Biochemist: The target is a YkgJ family cysteine cluster protein from Pyrococcus: MERLLAKINLKTGELDVIDEDFRFKCIDNCGKCCIENDVPLRDEDIERIKELGYDEDYFVDFTKMVYRGSNFLGYTIKKRPFDDACVFLDPETKMCRIYENRPLACRIYPFKLVKHGDELEIYVRDVDCPGINHPEGVPV

The starting nanobody, numbered sequentially along its chain, is: QVQLQESGGGLVQPGGSLRLSCAASGSISSLNRSGWYRQPPGKQREWVATISRDGLLYYADSVKGRFAISRDNAKNTVYLQMNDLKPEDTAVYYCNAKRRGTISWGQGTQVTVSS

Predicted structure:
């Protein structure tokens, strides 16, 4: 079950923390989301990664298309056949090689953002991420 | 664990349509994702389509424009509408679902596209 953590007023920038006890820490050497997720790529994500020097053919899976209803949204990040992990996951260290420049979907994960007028709600998804409620993590 | 049961397979002529159903034993609204794979005769199982919890739809290039995945949370059912069927769509179609890293599979339903 997704759980509401906080709300942001988009006009004032004010943060209203609902779950004051929540903590999150992305665990080094984890890699679970890089294996589990089918990551949609926005045009902006593709261009940012290309600026790092990567060719689209290396990281874009042109055979896996993403839609919202009938609207085409783009393609997904490519996964390796031998471990079914994102091409950017280092198989030995389990760290993302482009962490600071990762796609928007990866930056938001495991959180979900829902807009209601001038208010942005922040939820945590019901997924298997060991960083959720990590005692050494940071608050919202 | 979610238990999954496919139905709606059968024999159809090329150009025809079928609608596959995948009934779940639990609430599908709690699934992180659900979808369809298929195994053509003598070949490895291949991915066809996925619907995420957030409603994003993912399709293999080979079925784009012909197949449509959807779900009905009230009926706990995921659907695959298959149009303009071709002989190469002949396969056993499997439903799958994922929740918190656990994957569940149905037993499969046969689809045969033949004159």
């Amino acid at each position: 079950m997704e759980r509401l953590l906080a709300k942001i007023n988009l006009k004032t920038g004010e943060l209203d923390v609902i779950d004051e006890d929540f903590r999150f820490k992305c665990i080094d050497n984890c890699g679970k989301c890089c294996i589990e997720n089918d990551v949609p790529l926005r045009d902006e994500d593709i261009e940012r990664i290309k600026e790092l020097g990567y060719d689209e053919d290396y990281f874009v899976d042109f055979t896996k298309m993403v839609y919202r209803g009938s609207n085409f949204l783009g393609y997904t990040i490519k996964k390796r056949p031998f471990d079914d992990a994102c091409v950017f996951l280092d198989p030995e260290t389990k760290m993302c090689r482009i962490y600071e420049n990762r796609p928007l979907a990866c930056r938001i994960y495991p959180f979900k953002l829902v807009k209601h007028g001038d208010e942005l709600e922040i939820y945590v998804r019901d997924v298997d991420c060991p960083g959720i409620n990590h005692p050494e993590g940071v608050p919202v | 664990q979610v238990q999954l049961q496919e139905s709606g397979g059968g024999l159809v002529q090329p150009g025809g349509s079928l609608r596959l159903s995948c009934a779940a034993s639990g609430s599908i609204s709690s699934l992180n994702r659900s979808g369809w794979y298929r195994q053509p005769p003598g070949k490895q199982r291949e991915w066809v389509a996925t619907i995420s919890r957030d409603g994003l739809l993912y399709y293999a290039d080979s079925v784009k424009g012909r197949f449509a995945i959807s779900r009905d949370n009230a009926k706990n059912t995921v659907y695959l509408q298959m149009n303009d069927l071709k002989p190469e769509d002949t396969a056993v179609y499997y439903c799958n679902a994922k929740r918190r890293g656990t994957i569940s599979w149905g037993q499969g339903t046969q689809v045969t596209v033949s004159s």

Structural biologist: Every structure and outcome here is a computed view of the interface, and none is a laboratory measurement.

Biochemist: The first mutant has R to S at position 53 in CDR2 and R to K at position 99 in CDR3. R53 grazes the target's M1, E2 and D126, while R99 has no consistent partner. Is it predicted to be a worse binder than the start?

Structural biologist: No, it is predicted to bind better and becomes the working design. S53 brushes the target's R125, K99 still has no partner, and the binder's D54 no longer sits near the like-charged target E2. Easing that repulsion may help, but neither mutation can be credited alone.

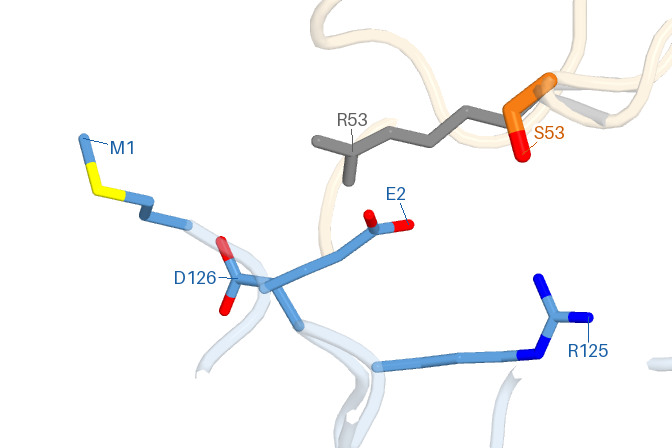
R to S at position 53 near target M1, E2, R125 and D126, with the old side chain gray, the new one orange and target residues blue. Dashes in these pictures mark polar contacts in a single prediction; some don't hold up in repeat predictions, and the text doesn't count them.

Biochemist: Next is L to A at position 57 in CDR2. The leucine pairs its backbone with target Y67 and rests against Y67 and G69. Is the modelled binding tighter or looser?

Structural biologist: Much looser in the model. Alanine keeps the backbone hydrogen bond but loses the side-chain packing, which suggests that pairing with this target strand needs nonpolar cover as well.

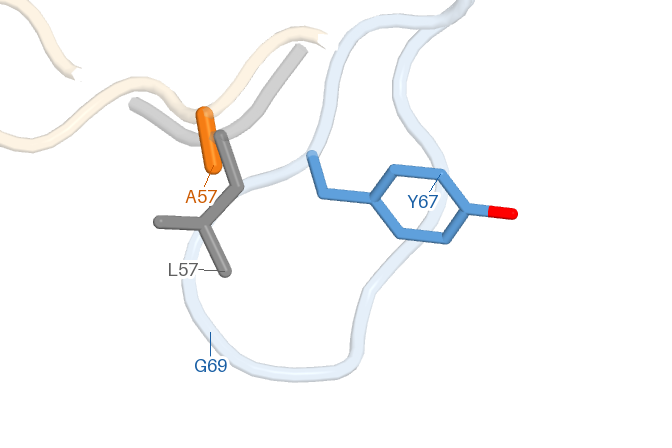
L to A at position 57 beside target Y67 and G69.

Biochemist: Take L to S at position 56 with Y to D at position 58, both in CDR2. L56 lies against target V66 and R68. Y58 lies against D38, V66 and T76 and hydrogen-bonds to the D38 backbone. Would this be expected to mature affinity?

Structural biologist: No, predicted affinity erodes severely, and the binder cannot be placed reliably. Two large side chains covering V66 become small and polar, and an acid may end up near D38. Either could be responsible.

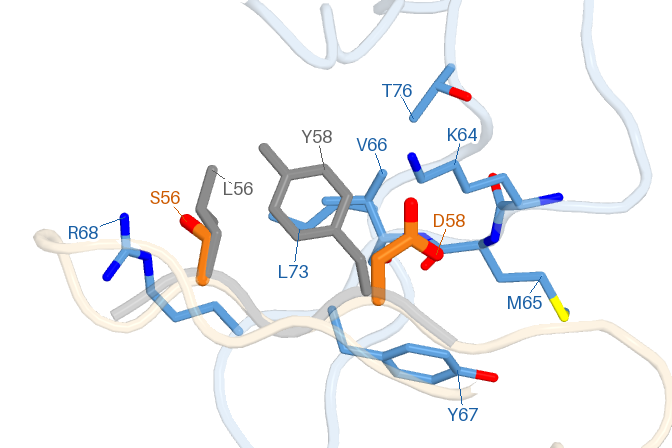
L to S at position 56 and Y to D at position 58, laid onto the earlier design's pose, near target V66, R68 and T76.

Biochemist: What about S to P at position 53 with Y to Q at position 58? The serine only skims target R125, and the tyrosine covers D38, V66 and T76. Is the prediction stickier?

Structural biologist: No, the prediction is far less sticky, with no dependable binding arrangement to inspect. Proline might distort CDR2, and glutamine lacks the ring's broad nonpolar face, but their effects cannot be separated.

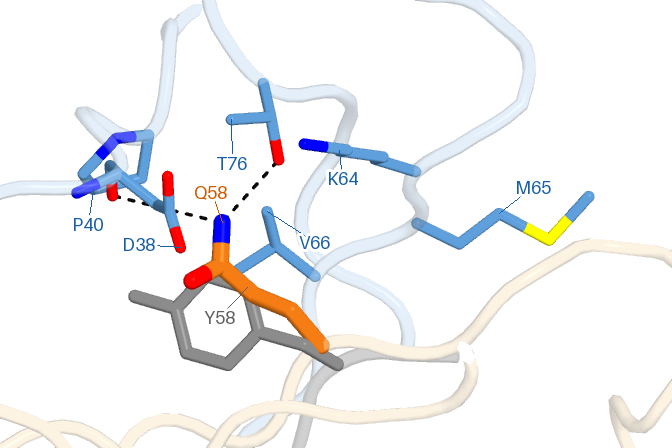
Y to Q at position 58 near target D38, V66 and T76.

Biochemist: Now R to N at position 100 in CDR3. The arginine leans on target D126 and forms a salt bridge with it. Does the model make this a worse binder?

Structural biologist: Yes, it is modelled to bind far worse. N100 makes hydrogen bonds involving target E36 and the D128 backbone, and it touches D128. These neutral contacts apparently do not replace a positive charge against this acidic loop.

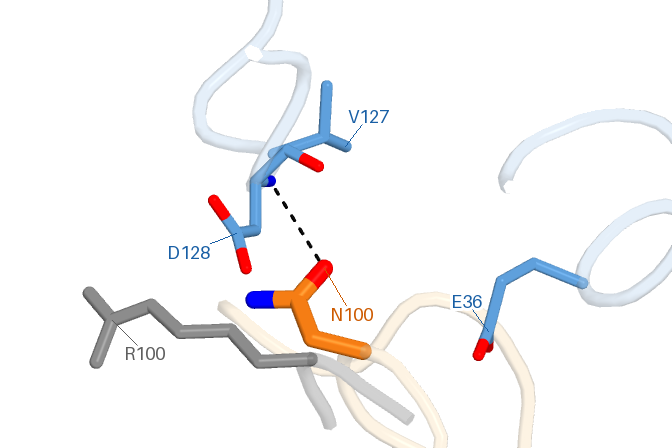
R to N at position 100, with the old binder laid onto the new pose, near target E36, V127 and D128.

Biochemist: Consider Y to F at position 59 in CDR2 and G to A at position 101 in CDR3. Y59 pairs its backbone with target M65 and packs against Y67, while G101 hardly reaches E36. Is predicted binding tighter or looser?

Structural biologist: Neither, it is predicted to bind about as well, so the working design stands. F59 keeps the same contacts, suggesting the hydroxyl is dispensable. A101 grazes target D128, and the binder's R33 loses its salt bridge to D38.

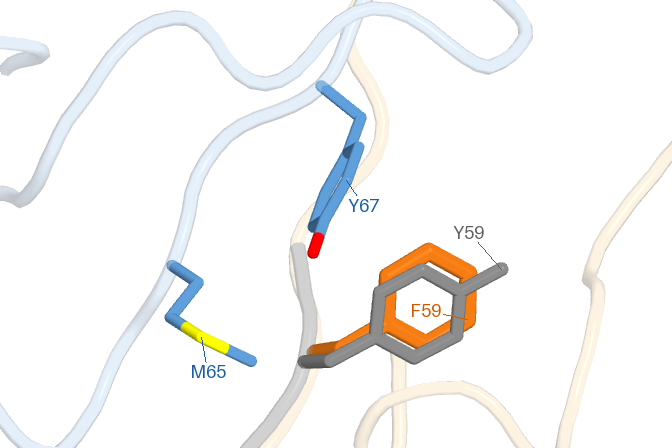
Y to F at position 59 beside target M65 and Y67.

Biochemist: Suppose Y to F at position 58 accompanies R to N at position 100. The tyrosine hydrogen-bonds to the target's D38 backbone, and the arginine pairs with D126. Does computed affinity mature?

Structural biologist: No, computed affinity erodes. F58 keeps the ring's packing without the hydrogen bond, N100 turns toward target E36 and D128, and the binder's R33 and K98 gain salt bridges to D84. The loss is milder than with N100 alone, hinting that phenylalanine helps.

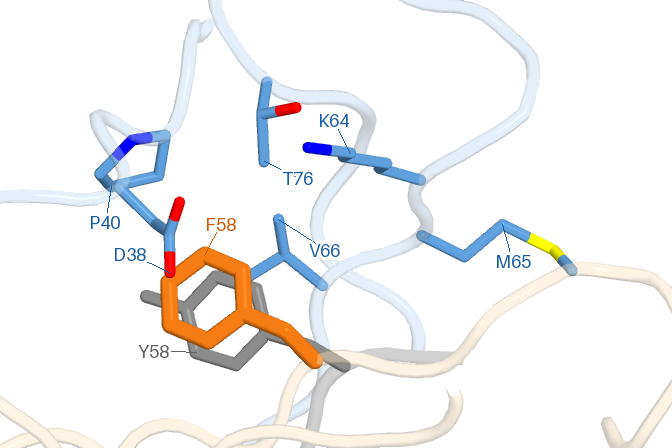
Y to F at position 58 among target D38, V66 and T76.

Biochemist: And R to I at position 100 alone, where the arginine bridges to target D126? Is that expected to be stickier?

Structural biologist: No, it is expected to be much less sticky. Isoleucine lies along target D126, V127 and D128 but offers the aspartates no countercharge. Touching more of this loop seems a poor trade for the salt bridge.

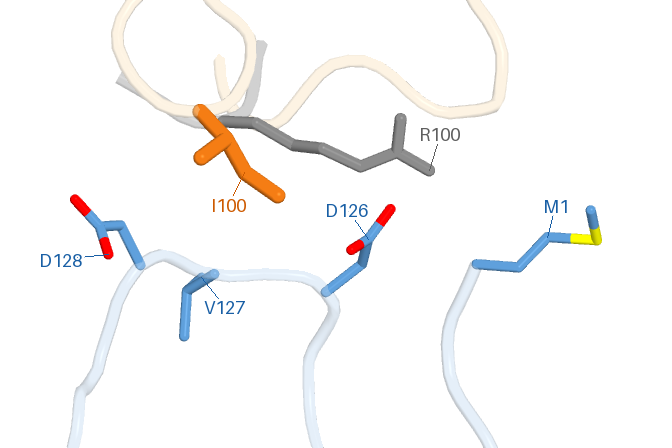
R to I at position 100 beside target D126, V127 and D128.

Biochemist: Here is S to N at position 52 in CDR2 with Y to F at position 58. S52 has no lasting target contact, while Y58 packs against D38, V66 and T76 and bonds to the D38 backbone. Is this a worse binder in the prediction?

Structural biologist: No, it is predicted to bind better, and both mutations enter the working design. N52 also has no lasting contact, and F58 keeps the packing while giving up the hydrogen bond. The pocket may prefer a plain nonpolar ring, though N52 could contribute by shaping the loop.

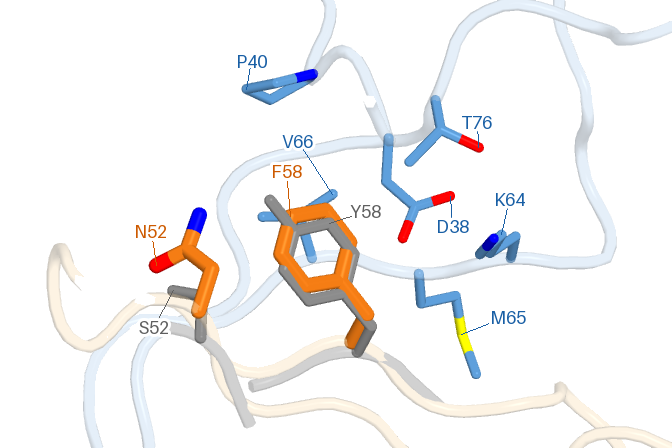
S to N at position 52 and Y to F at position 58, with target D38, V66 and T76.

Biochemist: Next is R to K at position 33 in CDR1. The arginine hydrogen-bonds to the backbone of target E36 and forms a salt bridge with D38. Does the model bind more tightly or more loosely?

Structural biologist: The modelled binding is tighter, so K33 joins the working design. Lysine makes the same interactions, and the contacts therefore don't explain the gain. Its smaller charged tip may simply fit this acidic spot better.

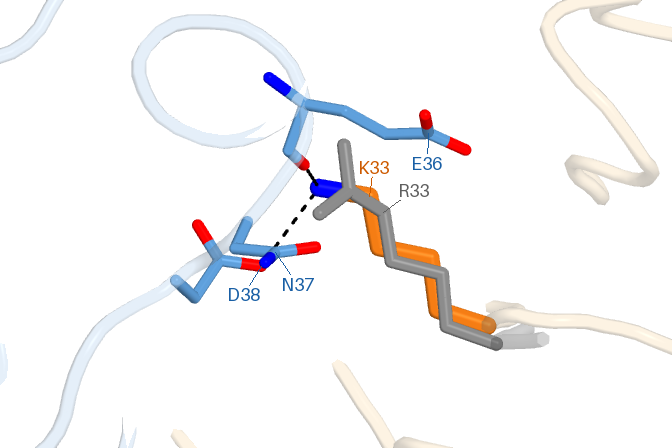
R to K at position 33 near target E36, N37 and D38.

Biochemist: Take T to D at position 50 and D to F at position 54, both in CDR2. T50 just brushes target D38. D54 has a backbone hydrogen bond to R68 and a salt bridge with R125. Would they be predicted to mature affinity?

Structural biologist: No, predicted affinity drops sharply. F54 keeps the backbone bond and packs against target K112 and R125, but loses the salt bridge. D50 puts negative charge beside D38, while the binder's K33 loses its bond to E36 and approaches the target's like-charged K64. Both mutations plausibly spoil the charge matching.

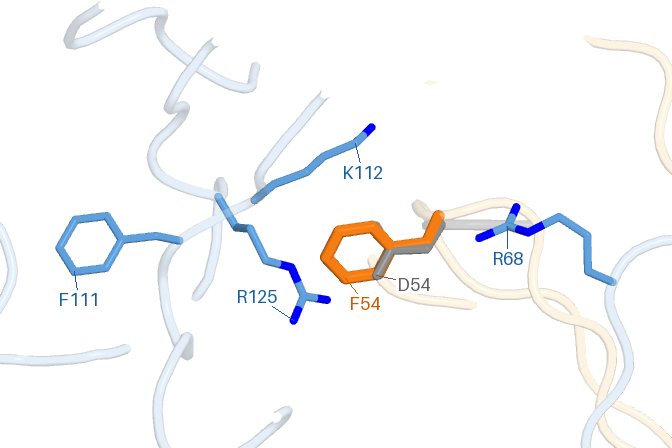
D to F at position 54 among target R68, F111, K112 and R125.

Biochemist: What about K to L at position 33 with L to D at position 57? The lysine engages target E36 and D38, and the leucine pairs with and packs against Y67. Is the model any stickier?

Structural biologist: No, the model is far less sticky, and its placement is too uncertain to read contacts from. A nonpolar group replaces the partner of an acid, and an acid replaces the cover on an aromatic ring. Either mismatch might suffice.

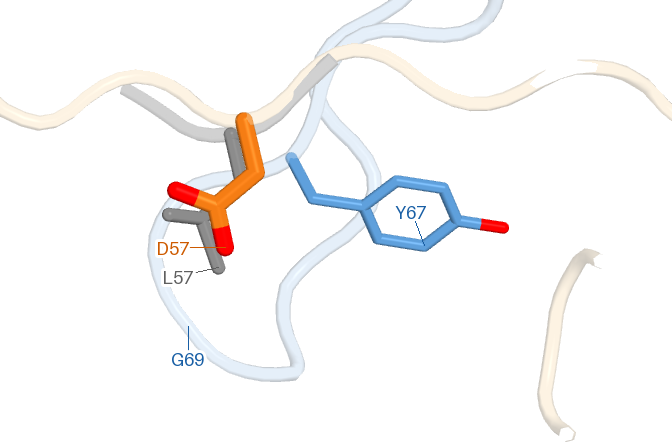
L to D at position 57 near target Y67 and G69.

Biochemist: Now K to R at position 33 and F to Y at position 58, both starting residues. K33 holds target E36 and D38, and F58 nestles among the target's D38, K64, V66 and T76. Is this computed to be a worse binder?

Structural biologist: Yes, it is computed to bind worse. R33 keeps the lysine's contacts, while Y58 regains the hydrogen bond to D38 and loses the packing on target K64. Undoing the lysine's gain could explain the result alone, so this does not settle the hydroxyl's effect.

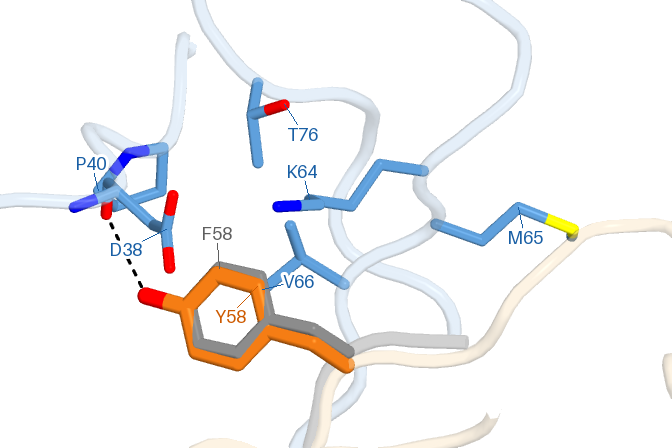
F to Y at position 58 among target D38, K64, V66 and T76.

Biochemist: Consider L to K at position 57 with R to V at position 100. L57 rests on target Y67. R100 lies along D126 and V127, pairing with the aspartate and bonding to the valine's backbone. Is predicted binding tighter or looser?

Structural biologist: Far looser, by prediction. K57 retains only the backbone pairing, and V100 touches target D126, V127 and D128 with no salt bridge. These losses resemble those with alanine at 57 and isoleucine at 100, so both probably contribute.

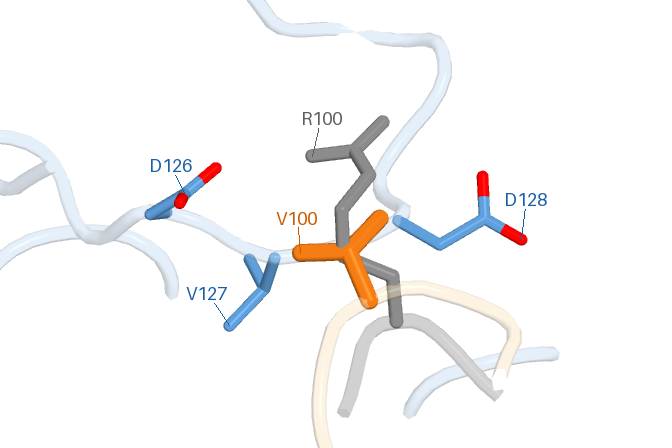
R to V at position 100 beside target D126, V127 and D128.

Biochemist: And F to L at position 58, where the ring touches the target's D38, K64, V66 and T76? Is that expected to mature affinity?

Structural biologist: No, affinity is expected to erode. Leucine keeps the other contacts but no longer reaches T76. Being nonpolar seems insufficient, and the pocket probably needs the ring's length and breadth.

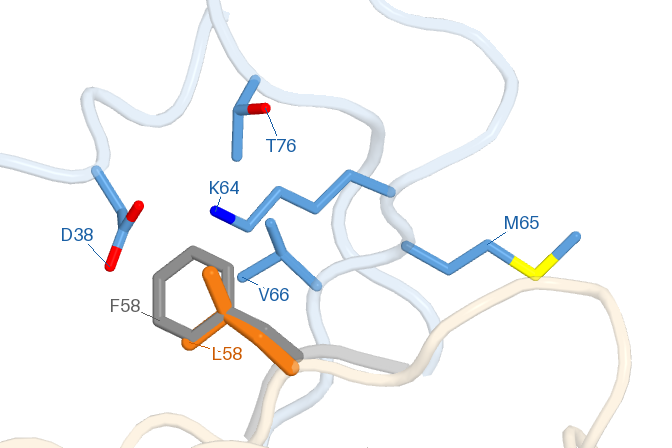
F to L at position 58 near target D38, K64, V66 and T76.

Biochemist: This mutant combines R to N at position 100 with G to S at position 101. R100 holds target D126 and V127, and G101 skims E36. Is it predicted to be stickier?

Structural biologist: No, the prediction is about equally sticky, and the working design stays. N100 shifts to target V127 and D128, S101 still skims E36, and the binder's N32 loses its bond to the D126 backbone. However, the binder's K99 now forms a salt bridge and hydrogen bond with D126. A neighbor supplying the charge may be why asparagine is tolerated this time.

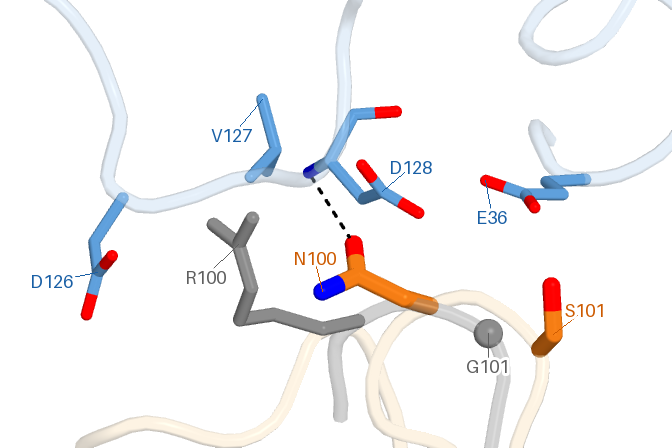
R to N at position 100 and G to S at position 101, near target E36, D126, V127 and D128.

Biochemist: Take D to Y at position 54 with Y to M at position 59. D54 bonds to target R68 and pairs with R125, while Y59 bonds to M65 and lies against Y67. Is the modelled binder worse?

Structural biologist: Yes, the modelled binding is much worse. Y54 packs against target K112 and R125 and adds hydrogen bonds to R125 and the F111 backbone, but the salt bridge is gone. M59 keeps the tyrosine's contacts. As with phenylalanine at 54, I suspect the missing negative charge, though neither mutant changes that position alone.

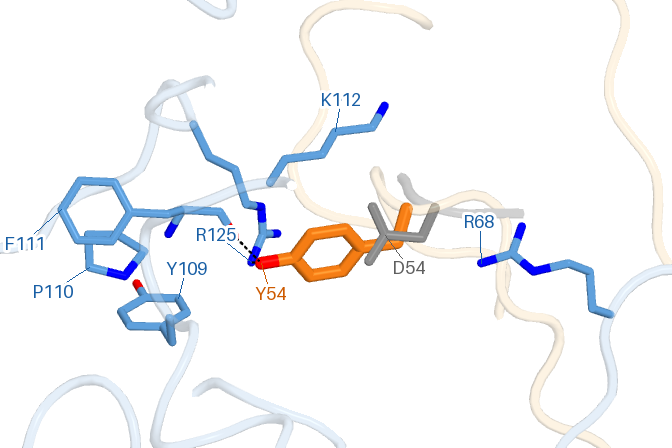
D to Y at position 54 among target R68, F111, K112 and R125.

Biochemist: What about G to S at position 101 by itself, where glycine scarcely meets target E36? Is computed binding tighter or looser?

Structural biologist: Neither, it is computed to bind about as well, so the mutation is not kept. S101 hydrogen-bonds to target D128, and the binder's R100 gains a salt bridge there while losing its bond to the V127 backbone. Exposed polar contacts compete with water, which may explain the lack of benefit.

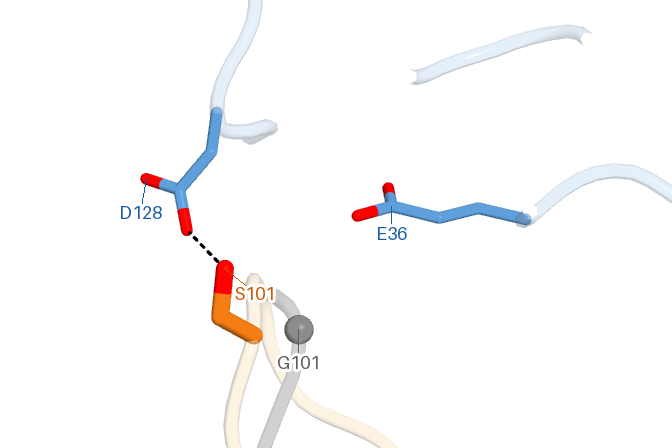
G to S at position 101 near target E36 and D128.

Biochemist: Which design comes out best overall?

Structural biologist: The working design with K33, N52, S53, F58 and K99, which has a confidently modelled interface and is predicted to bind far better than the start: QVQLQESGGGLVQPGGSLRLSCAASGSISSLNKSGWYRQPPGKQREWVATINSDGLLFYADSVKGRFAISRDNAKNTVYLQMNDLKPEDTAVYYCNAKKRGTISWGQGTQVTVSS

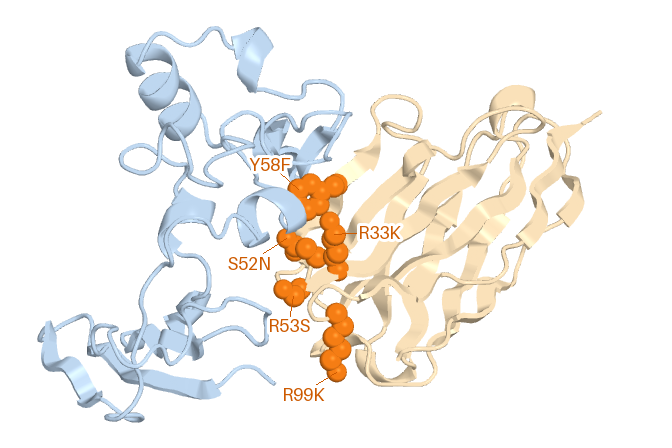
The whole final complex, with the target pale blue, the binder pale orange and side chains that differ from the start as orange spheres.

Biochemist: So what does this target want from a binder?

Structural biologist: The predictions favor a CDR2 that pairs with the target strand through the backbones of positions 57 and 59, which meet Y67 and M65. Nonpolar side chains cover that strand: leucines at 56 and 57, phenylalanine at 58, and tyrosine or phenylalanine at 59, though 56 is never changed alone. From the framework, W47 packs against the target's K64, D61 pairs with T63, and the binder's own K64 rests on M65.

Around that core, they favor matched charges: lysine at 33 for target E36 and D38, aspartate at 54 for R125, and a positive CDR3 side chain for D126, normally R100. Position 101 appears to tolerate small residues without gain. The predictions argue against shrinking or charging position 57, losing the ring at 58, placing acids near D38, and trading a salt bridge for extra neutral contacts unless a neighbor takes over the charge.